# Designing a nanobody against an archaeal DUF1844 protein

The target was a DUF1844 domain-containing protein from a Candidatus Bathyarchaeota archaeon, possibly one domain of a longer chain. Its site was a largely helical surface, flanked by loops, that mixed hydrophobic and polar side chains.

Target sequence: MSDPSGQPVELLQLDIEEILQFFISVTSTKSVLYLGANLTADQEPNKDLEKARISIDTTRMLVETLKPLISKEEAKQLNEVVSNLQLAYVKEAD

Starting nanobody (VHH): QVQLVESGGGLVQAEGSLRLSCLVSGDLPFAYLLGWYRQAPGKQREFVARITHLDITSYADSVRGRFTISKDNSKKTLYLQMGSLQPEDTAVYYCRLIRGGSYWGQGTQVTVSS

This is the structural model for those sequences.
Amino acid sequence: MSDPSGQPVELLQLDIEEILQFFISVTSTKSVLYLGANLTADQEPNKDLEKARISIDTTRMLVETLKPLISKEEAKQLNEVVSNLQLAYVKEAD
Amino acid sequence: QVQLVESGGGLVQAEGSLRLSCLVSGDLPFAYLLGWYRQAPGKQREFVARITHLDITSYADSVRGRFTISKDNSKKTLYLQMGSLQPEDTAVYYCRLIRGGSYWGQGTQVTVSS
Repeated sequence: MSDPSGQPVELLQLDIEEILQFFISVTSTKSVLYLGANLTADQEPNKDLEKARISIDTTRMLVETLKPLISKEEAKQLNEVVSNLQLAYVKEAD
Repeated sequence: QVQLVESGGGLVQAEGSLRLSCLVSGDLPFAYLLGWYRQAPGKQREFVARITHLDITSYADSVRGRFTISKDNSKKTLYLQMGSLQPEDTAVYYCRLIRGGSYWGQGTQVTVSS
């Protein structure tokens, strides 16, 4: 019997690849926010370069962990995301 | 609150094409995954394709090169363009949103006849 109102812990129901993909999405998004970007017109900036570095490094480590589980094409796309974040960090830290 | 509504399923001959749509009602968060899964009779639900809010796409080996996932942010709609369809692609196709947990649509039936 499945009861939608009594849903179990959502993250534990995800497979490890889905968890890694989701965390990469979260940490990469936090990275751009900590670099001072707005993702929507009504979002206020939260620039914090120390946290940007932490979130970018975390994104990179998550991508490295995910690589054996994904195609070469997807890995290339994710490497580009990490590279773009790293370049943006250097530009803002300058 | 988020709801997902699939459409575009139907009966199609082998080698044919279909385009599935999934309308996302409600606000999408800044970080999410959207995807398509399918379940054939008597089988477990399986991954088909996924797209992140950063437009990073992933495909199951069985559909790579034949299916294309995409989204239209202005219409809050996820798409699955299915080409070169085969009878083994027959399944109920589900839209899924992951944003800390997951949400599922009701599913849309795709039937591929030989």

All structures here were modeled, and every effect on binding is a prediction drawn from them. Residues are numbered sequentially along each chain, not by an antibody scheme. Each design mutated the incumbent, the best nanobody so far.

## Design 1

The mutations p.Ile56Val/p.Ile98Phe changed CDR2 and CDR3. Ile56 had packed against target Glu74, Gln77, Leu78 and Val81, and Ile98 against target Leu14, Glu18 and Phe22. Together they produced a predicted gain in binding and were kept. Val56 retained only Leu78, while Phe98 met target Glu10, Leu11, Leu14 and Phe22, and binder Arg50 gained a salt bridge to target Glu18. The aromatic ring may have covered that hydrophobic patch better, although neither mutation was tested alone.

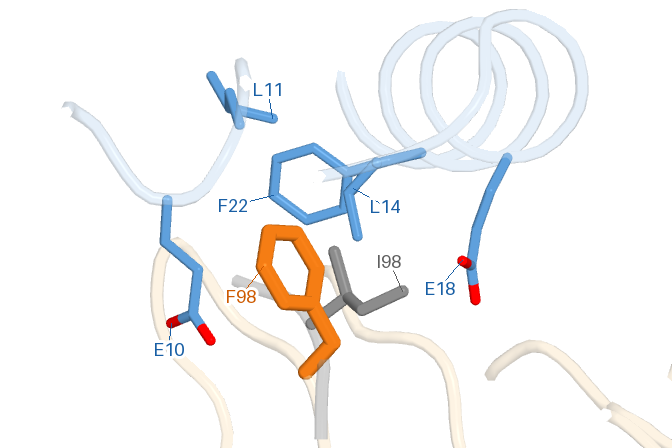
The p.Ile98Phe mutation near target Leu11, Leu14 and Phe22, with the old side chain gray, the new one orange and target residues blue. Throughout, dashed lines are the polar contacts of just the one model drawn; the text follows the consensus of the predictions, so the two can differ.

## Design 2

In CDR2, p.His53Ser removed a ring that packed against target Ser25 and hydrogen-bonded to target Thr29. The modeled interface was plausibly more stable, and this became the incumbent. Ser53 only grazed Ser25, but binder Leu54 now lay against target Ile24, Ser25 and Ser28. The smaller residue perhaps let its neighbor settle onto the helix.

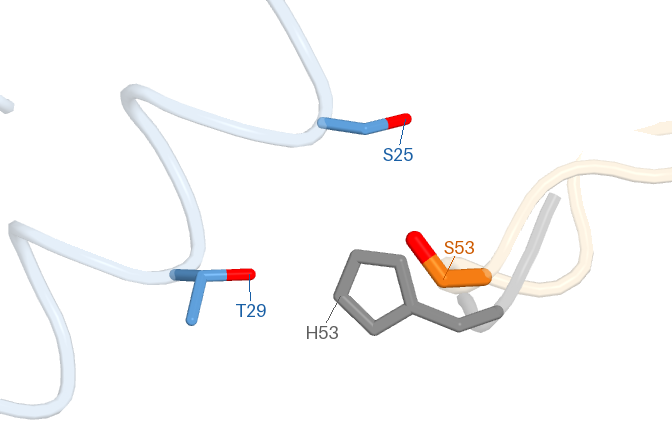
The p.His53Ser mutation beside target Ser25 and Thr29.

## Design 3

Next came p.Tyr32Ala/p.Arg96Lys. Tyr32 in CDR1 had brushed target Phe22 and Ser25, and Arg96 in CDR3 had formed a salt bridge with target Glu18. One would expect this variant to bind far more weakly than the incumbent. Lys96 preserved the bridge, but Ala32 made no consistent contact, and binder Ala31 and Leu54 lost some packing. Tyrosine may have supported the loop, or lysine may have replaced arginine imperfectly.

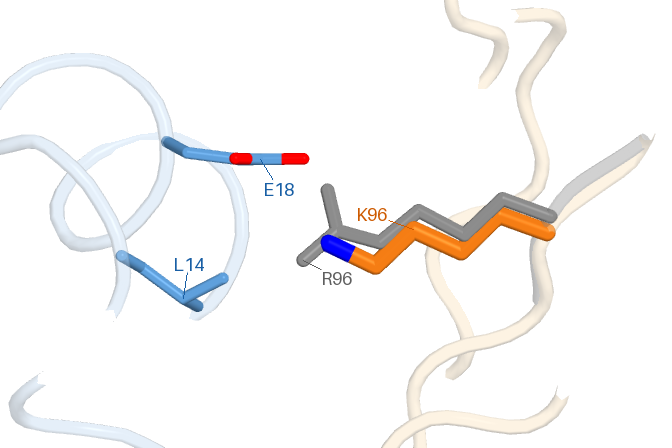
The p.Arg96Lys mutation near target Leu14 and Glu18.

## Design 4

The pair p.Leu33Tyr/p.Gly100Ile enlarged two residues. Leu33 in CDR1 had rested on target Gln21 and Phe22, while Gly100 in CDR3 had skirted target Glu10, Leu11 and Phe22. The pair produced a large predicted loss in binding. No reliable binding arrangement emerged, so crowding at either position was only a possible explanation.

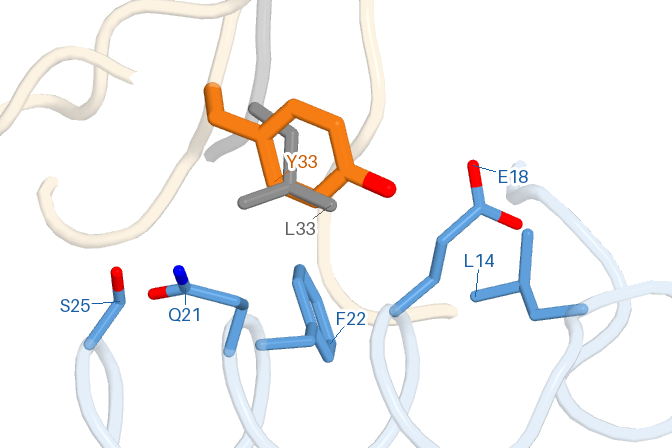
The p.Leu33Tyr mutation near target Glu18, Gln21 and Phe22.

## Design 5

With p.Thr52Leu/p.Gly100Leu, leucine replaced both the lightly contacting Gly100 and CDR2 Thr52, which had grazed target Gln21 and Ser25. The interface was predicted to be much less stable. Again the complex could not be modeled with confidence. The shared loss of Gly100 cast suspicion on that position without isolating it.

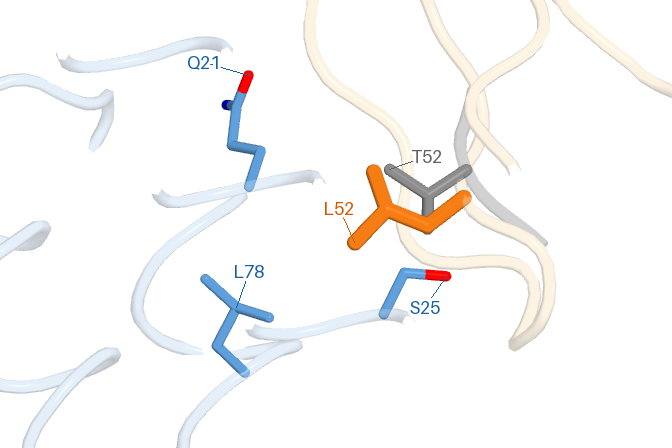
The p.Thr52Leu mutation near target Gln21, Ser25 and Leu78.

## Design 6

In p.Ser58Leu/p.Gly101Thr, CDR2 gave up a serine hydrogen-bonded to target Glu74, and CDR3 a glycine just touching target Glu10. One would expect weaker binding than the incumbent's. Leu58 packed against target Gln21 and Glu74, and Thr101 remained peripheral. Binder Tyr59 and Arg64 gained polar contacts with Glu74, so the contacts did not readily explain the decline.

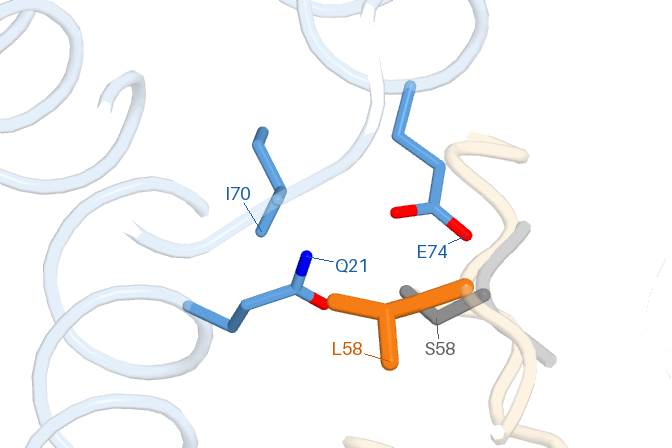
The p.Ser58Leu mutation near target Gln21, Ile70 and Glu74.

## Design 7

The mutations p.Thr52Ser/p.Ser102Arg altered Thr52, still grazing target Gln21 and Ser25, and CDR3 Ser102, which had a backbone hydrogen bond with target Glu10. They produced a computed loss in binding. Ser52 behaved much like threonine, whereas Arg102 hydrogen-bonded to target Gln13 instead. That exchange may have anchored CDR3 less well.

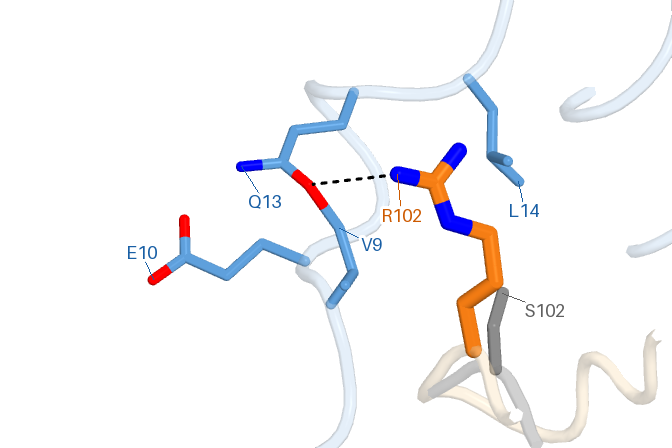
The p.Ser102Arg mutation near target Glu10 and Gln13.

## Design 8

The pair p.Phe30Ile/p.Arg96Gln replaced a CDR1 ring lying against target Leu39 and Thr40, and the arginine paired with target Glu18. The modeled interface was plausibly far less stable, and no dependable placement was found. Glutamine lacks the charge for a salt bridge, a likely cost, though isoleucine may also have fitted poorly.

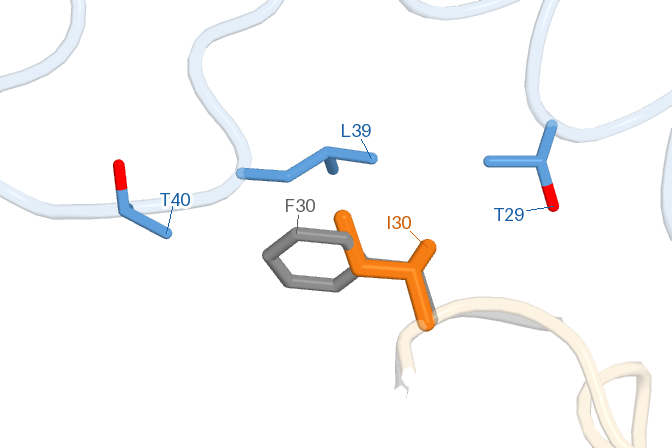
The p.Phe30Ile mutation near target Leu39 and Thr40.

## Design 9

Both mutations in p.Leu54Ser/p.Val56Leu lay in CDR2. Leu54 had covered target Ile24, Ser25, Ser28 and Val81, and Val56 target Gln77 and Leu78. One would expect this variant to bind much more weakly. Its position on the target was uncertain. Serine may have sacrificed hydrophobic packing, or the longer leucine may have crowded the helix.

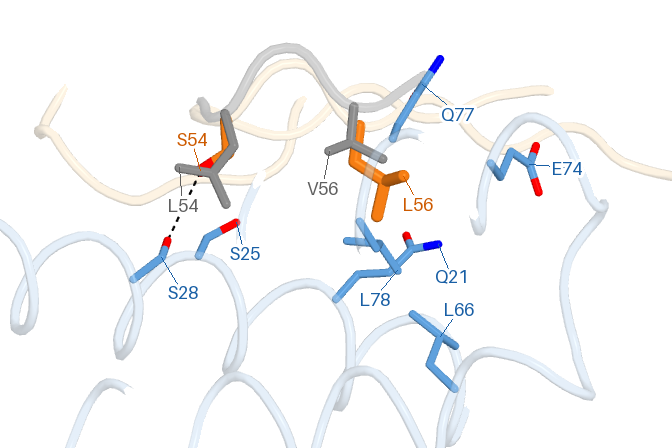
The p.Leu54Ser/p.Val56Leu mutations near target Ser25, Ser28, Gln77 and Leu78.

## Design 10

The mutations p.Ser58Tyr/p.Gly101Tyr revisited the serine bonded to target Glu74 and the glycine beside target Glu10. They produced a predicted gain in binding, giving a new incumbent. Tyr58 spanned target Gln21, Leu66, Ile70 and Glu74, Tyr101 lay against target Gly6, and binder Arg50 gained a hydrogen bond to Gln21. The rings probably reached surface that leucine and threonine had missed in design 6, though their separate contributions were unresolved.

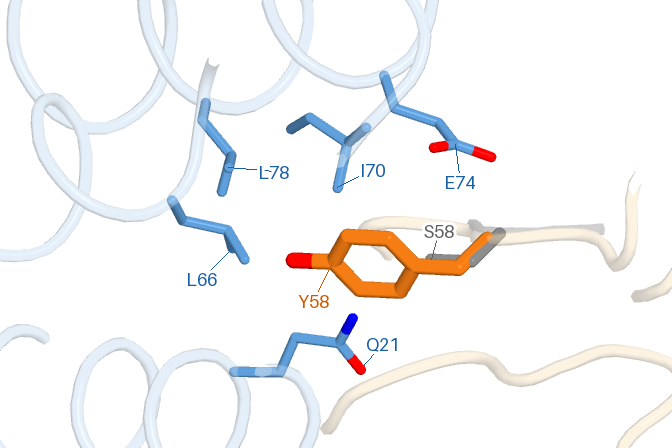
The p.Ser58Tyr mutation near target Gln21, Leu66, Ile70 and Glu74.

## Design 11

Then p.Tyr58Lys/p.Arg99Phe replaced that broadly packed Tyr58 and CDR3 Arg99, which brushed target Phe22. The modeled interface was plausibly less stable. Lys58 formed a salt bridge with target Glu17 but lost target Gln21, Leu66 and Ile70, while Phe99 remained marginal. New charge pairing apparently did not repay the lost packing.

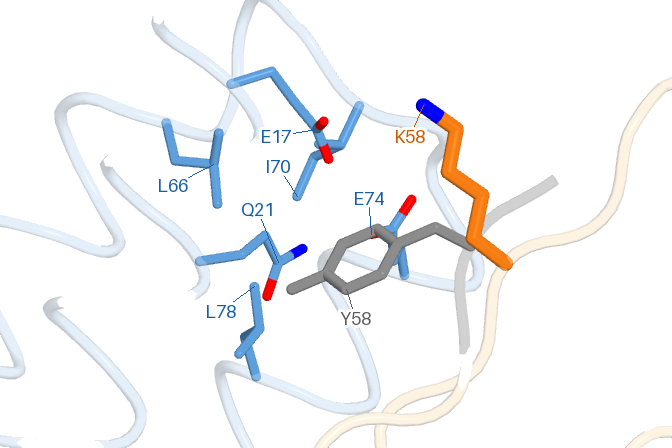
The p.Tyr58Lys mutation near target Glu17, Leu66, Ile70 and Glu74.

## Design 12

In p.Leu54Phe/p.Tyr58Ile, Leu54 had contacted target Ile24, Ser25 and Ser28, and Tyr58 the patch around target Leu66 and Ile70. One would expect the variant to bind more weakly than the incumbent. Phe54 shifted to target Ser28, Thr29, Val32 and Val81, and Ile58 kept only target Gln21 and Glu74. Either the shift or the shorter reach could have been responsible.

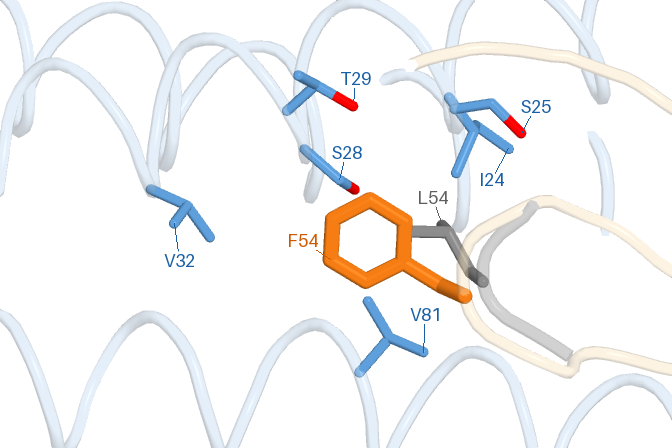
The p.Leu54Phe mutation near target Ile24, Ser28, Val32 and Val81.

## Design 13

The single mutation p.Ala31Val enlarged a CDR1 residue resting on target Ser25 and Val26. It produced essentially no net change in predicted binding and was not kept. Val31 added target Phe22 and Thr29, but binder Leu54 lost target Ile24, so the effects may have canceled.

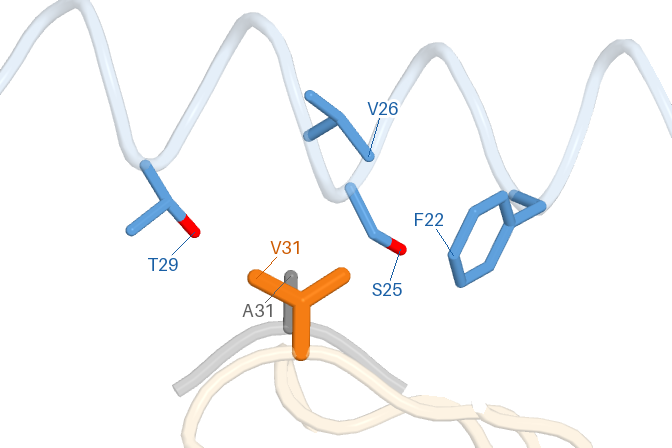
The p.Ala31Val mutation near target Phe22, Ser25, Val26 and Thr29.

## Design 14

Alone, p.Gly100Val replaced the glycine skirting target Glu10, Leu11 and Phe22. The interface was predicted to be far less stable, even though Val100 packed against Phe22. This isolated a cost at position 100, where CDR3 probably needed glycine's small size or its unusual backbone freedom.

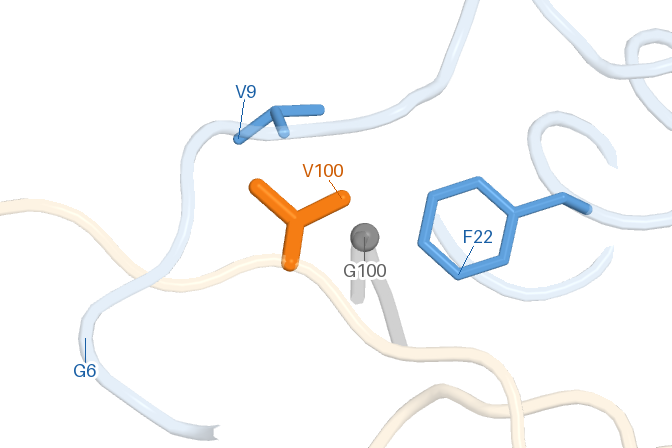
The p.Gly100Val mutation near target Gly6, Val9 and Phe22.

## Design 15

The pair p.Phe30Leu/p.Ser53Asn changed the ring on target Leu39 and Thr40 and the serine grazing target Ser25. One would expect this variant to bind more tightly, and it became the incumbent. Leu30 preserved both contacts, and Asn53 restored the hydrogen bond to target Thr29, although binder Ala31 and Leu54 lost some packing. Asparagine may have offered histidine's polar reach with less bulk, but leucine could also have contributed.

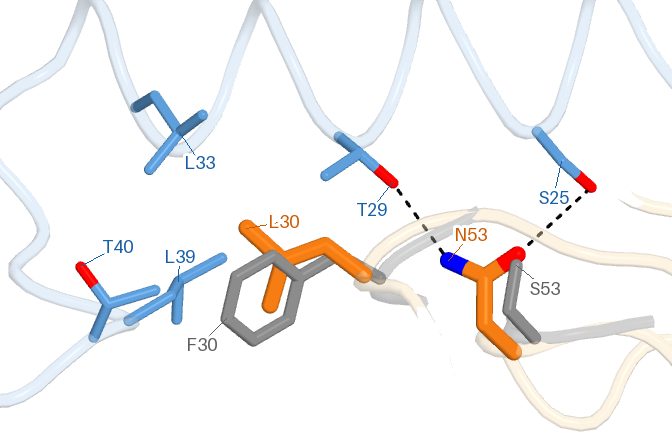
The p.Phe30Leu/p.Ser53Asn mutations near target Ser25, Thr29, Leu39 and Thr40.

## Design 16

In p.Leu33Ser/p.Gly100Phe, Leu33 had packed against target Glu18 and Phe22, and Gly100 had skimmed target Val9, Glu10 and Phe22. The mutations produced a large predicted loss in binding. Ser33 scarcely reached Glu18. Phe100 met target Gln7 and Phe22, but both binder Tyr58 and Tyr101 lost packing. Lost hydrophobic contact and a disturbed CDR3 were both plausible causes.

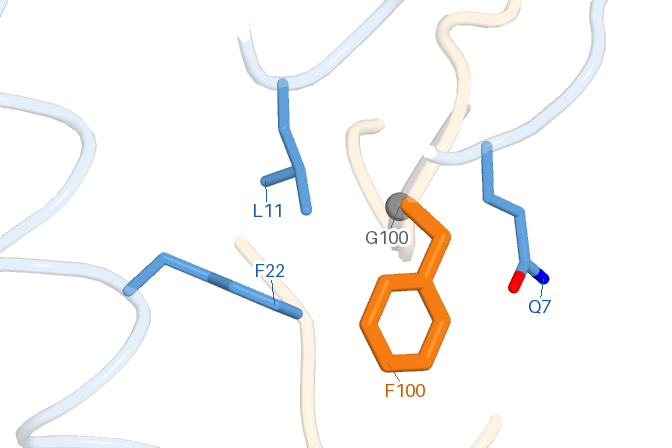
The p.Gly100Phe mutation near target Gln7, Leu11 and Phe22.

## Design 17

The pair p.Tyr58Leu/p.Phe98Ala removed two rings, from the target's Leu66 and Ile70 patch and its Leu11, Leu14 and Phe22 patch respectively. The modeled interface was plausibly much less stable. Leu58 no longer reached Leu66, and Ala98 only brushed target Glu18 and Phe22. Uncovering both patches probably explained the decline.

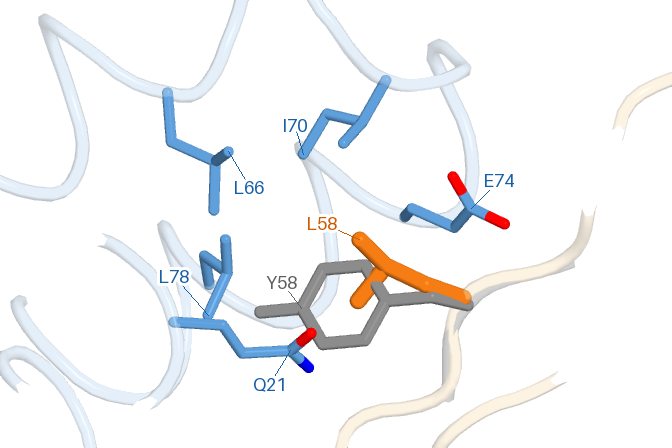
The p.Tyr58Leu mutation near target Gln21, Leu66, Ile70 and Glu74.

## The resulting nanobody

Design 15 was the best overall, with a confidently modeled interface and far better predicted binding than the start. It carried p.Phe30Leu/p.His53Asn/p.Ile56Val/p.Ser58Tyr/p.Ile98Phe/p.Gly101Tyr.

Final sequence: QVQLVESGGGLVQAEGSLRLSCLVSGDLPLAYLLGWYRQAPGKQREFVARITNLDVTYYADSVRGRFTISKDNSKKTLYLQMGSLQPEDTAVYYCRLFRGYSYWGQGTQVTVSS

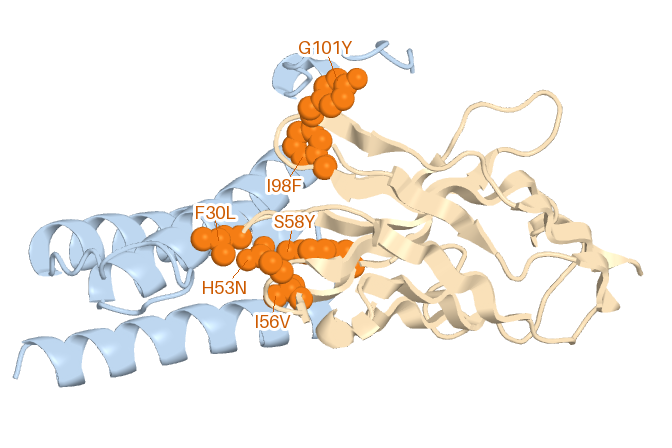
The final complex, with the target pale blue, the binder pale orange and side chains differing from the start as orange spheres.

## What the target wanted

The predictions favored aromatic side chains at binder position 98, over target Leu11, Leu14 and Phe22, and at 58, reaching target Leu66 and Ile70. Binder Tyr101 lay along target Gly6 to Pro8. Aliphatic residues supplied further packing: Leu30 on target Leu39 and Thr40, Leu33 on target Phe22, and Val56 on target Leu78.

Polar partners completed the modeled interface. Binder Arg50, Arg96 and Tyr37 engaged target Glu18, Arg64 paired with target Glu74, and compact Asn53 hydrogen-bonded to target Thr29.

The clearest thing to avoid was a bulky replacement for binder Gly100. Designs that shrank Tyr58 or Phe98, or replaced Leu33, Leu54 or Arg96, were also disfavored, though always alongside another mutation. Added contacts alone did not ensure better predicted binding.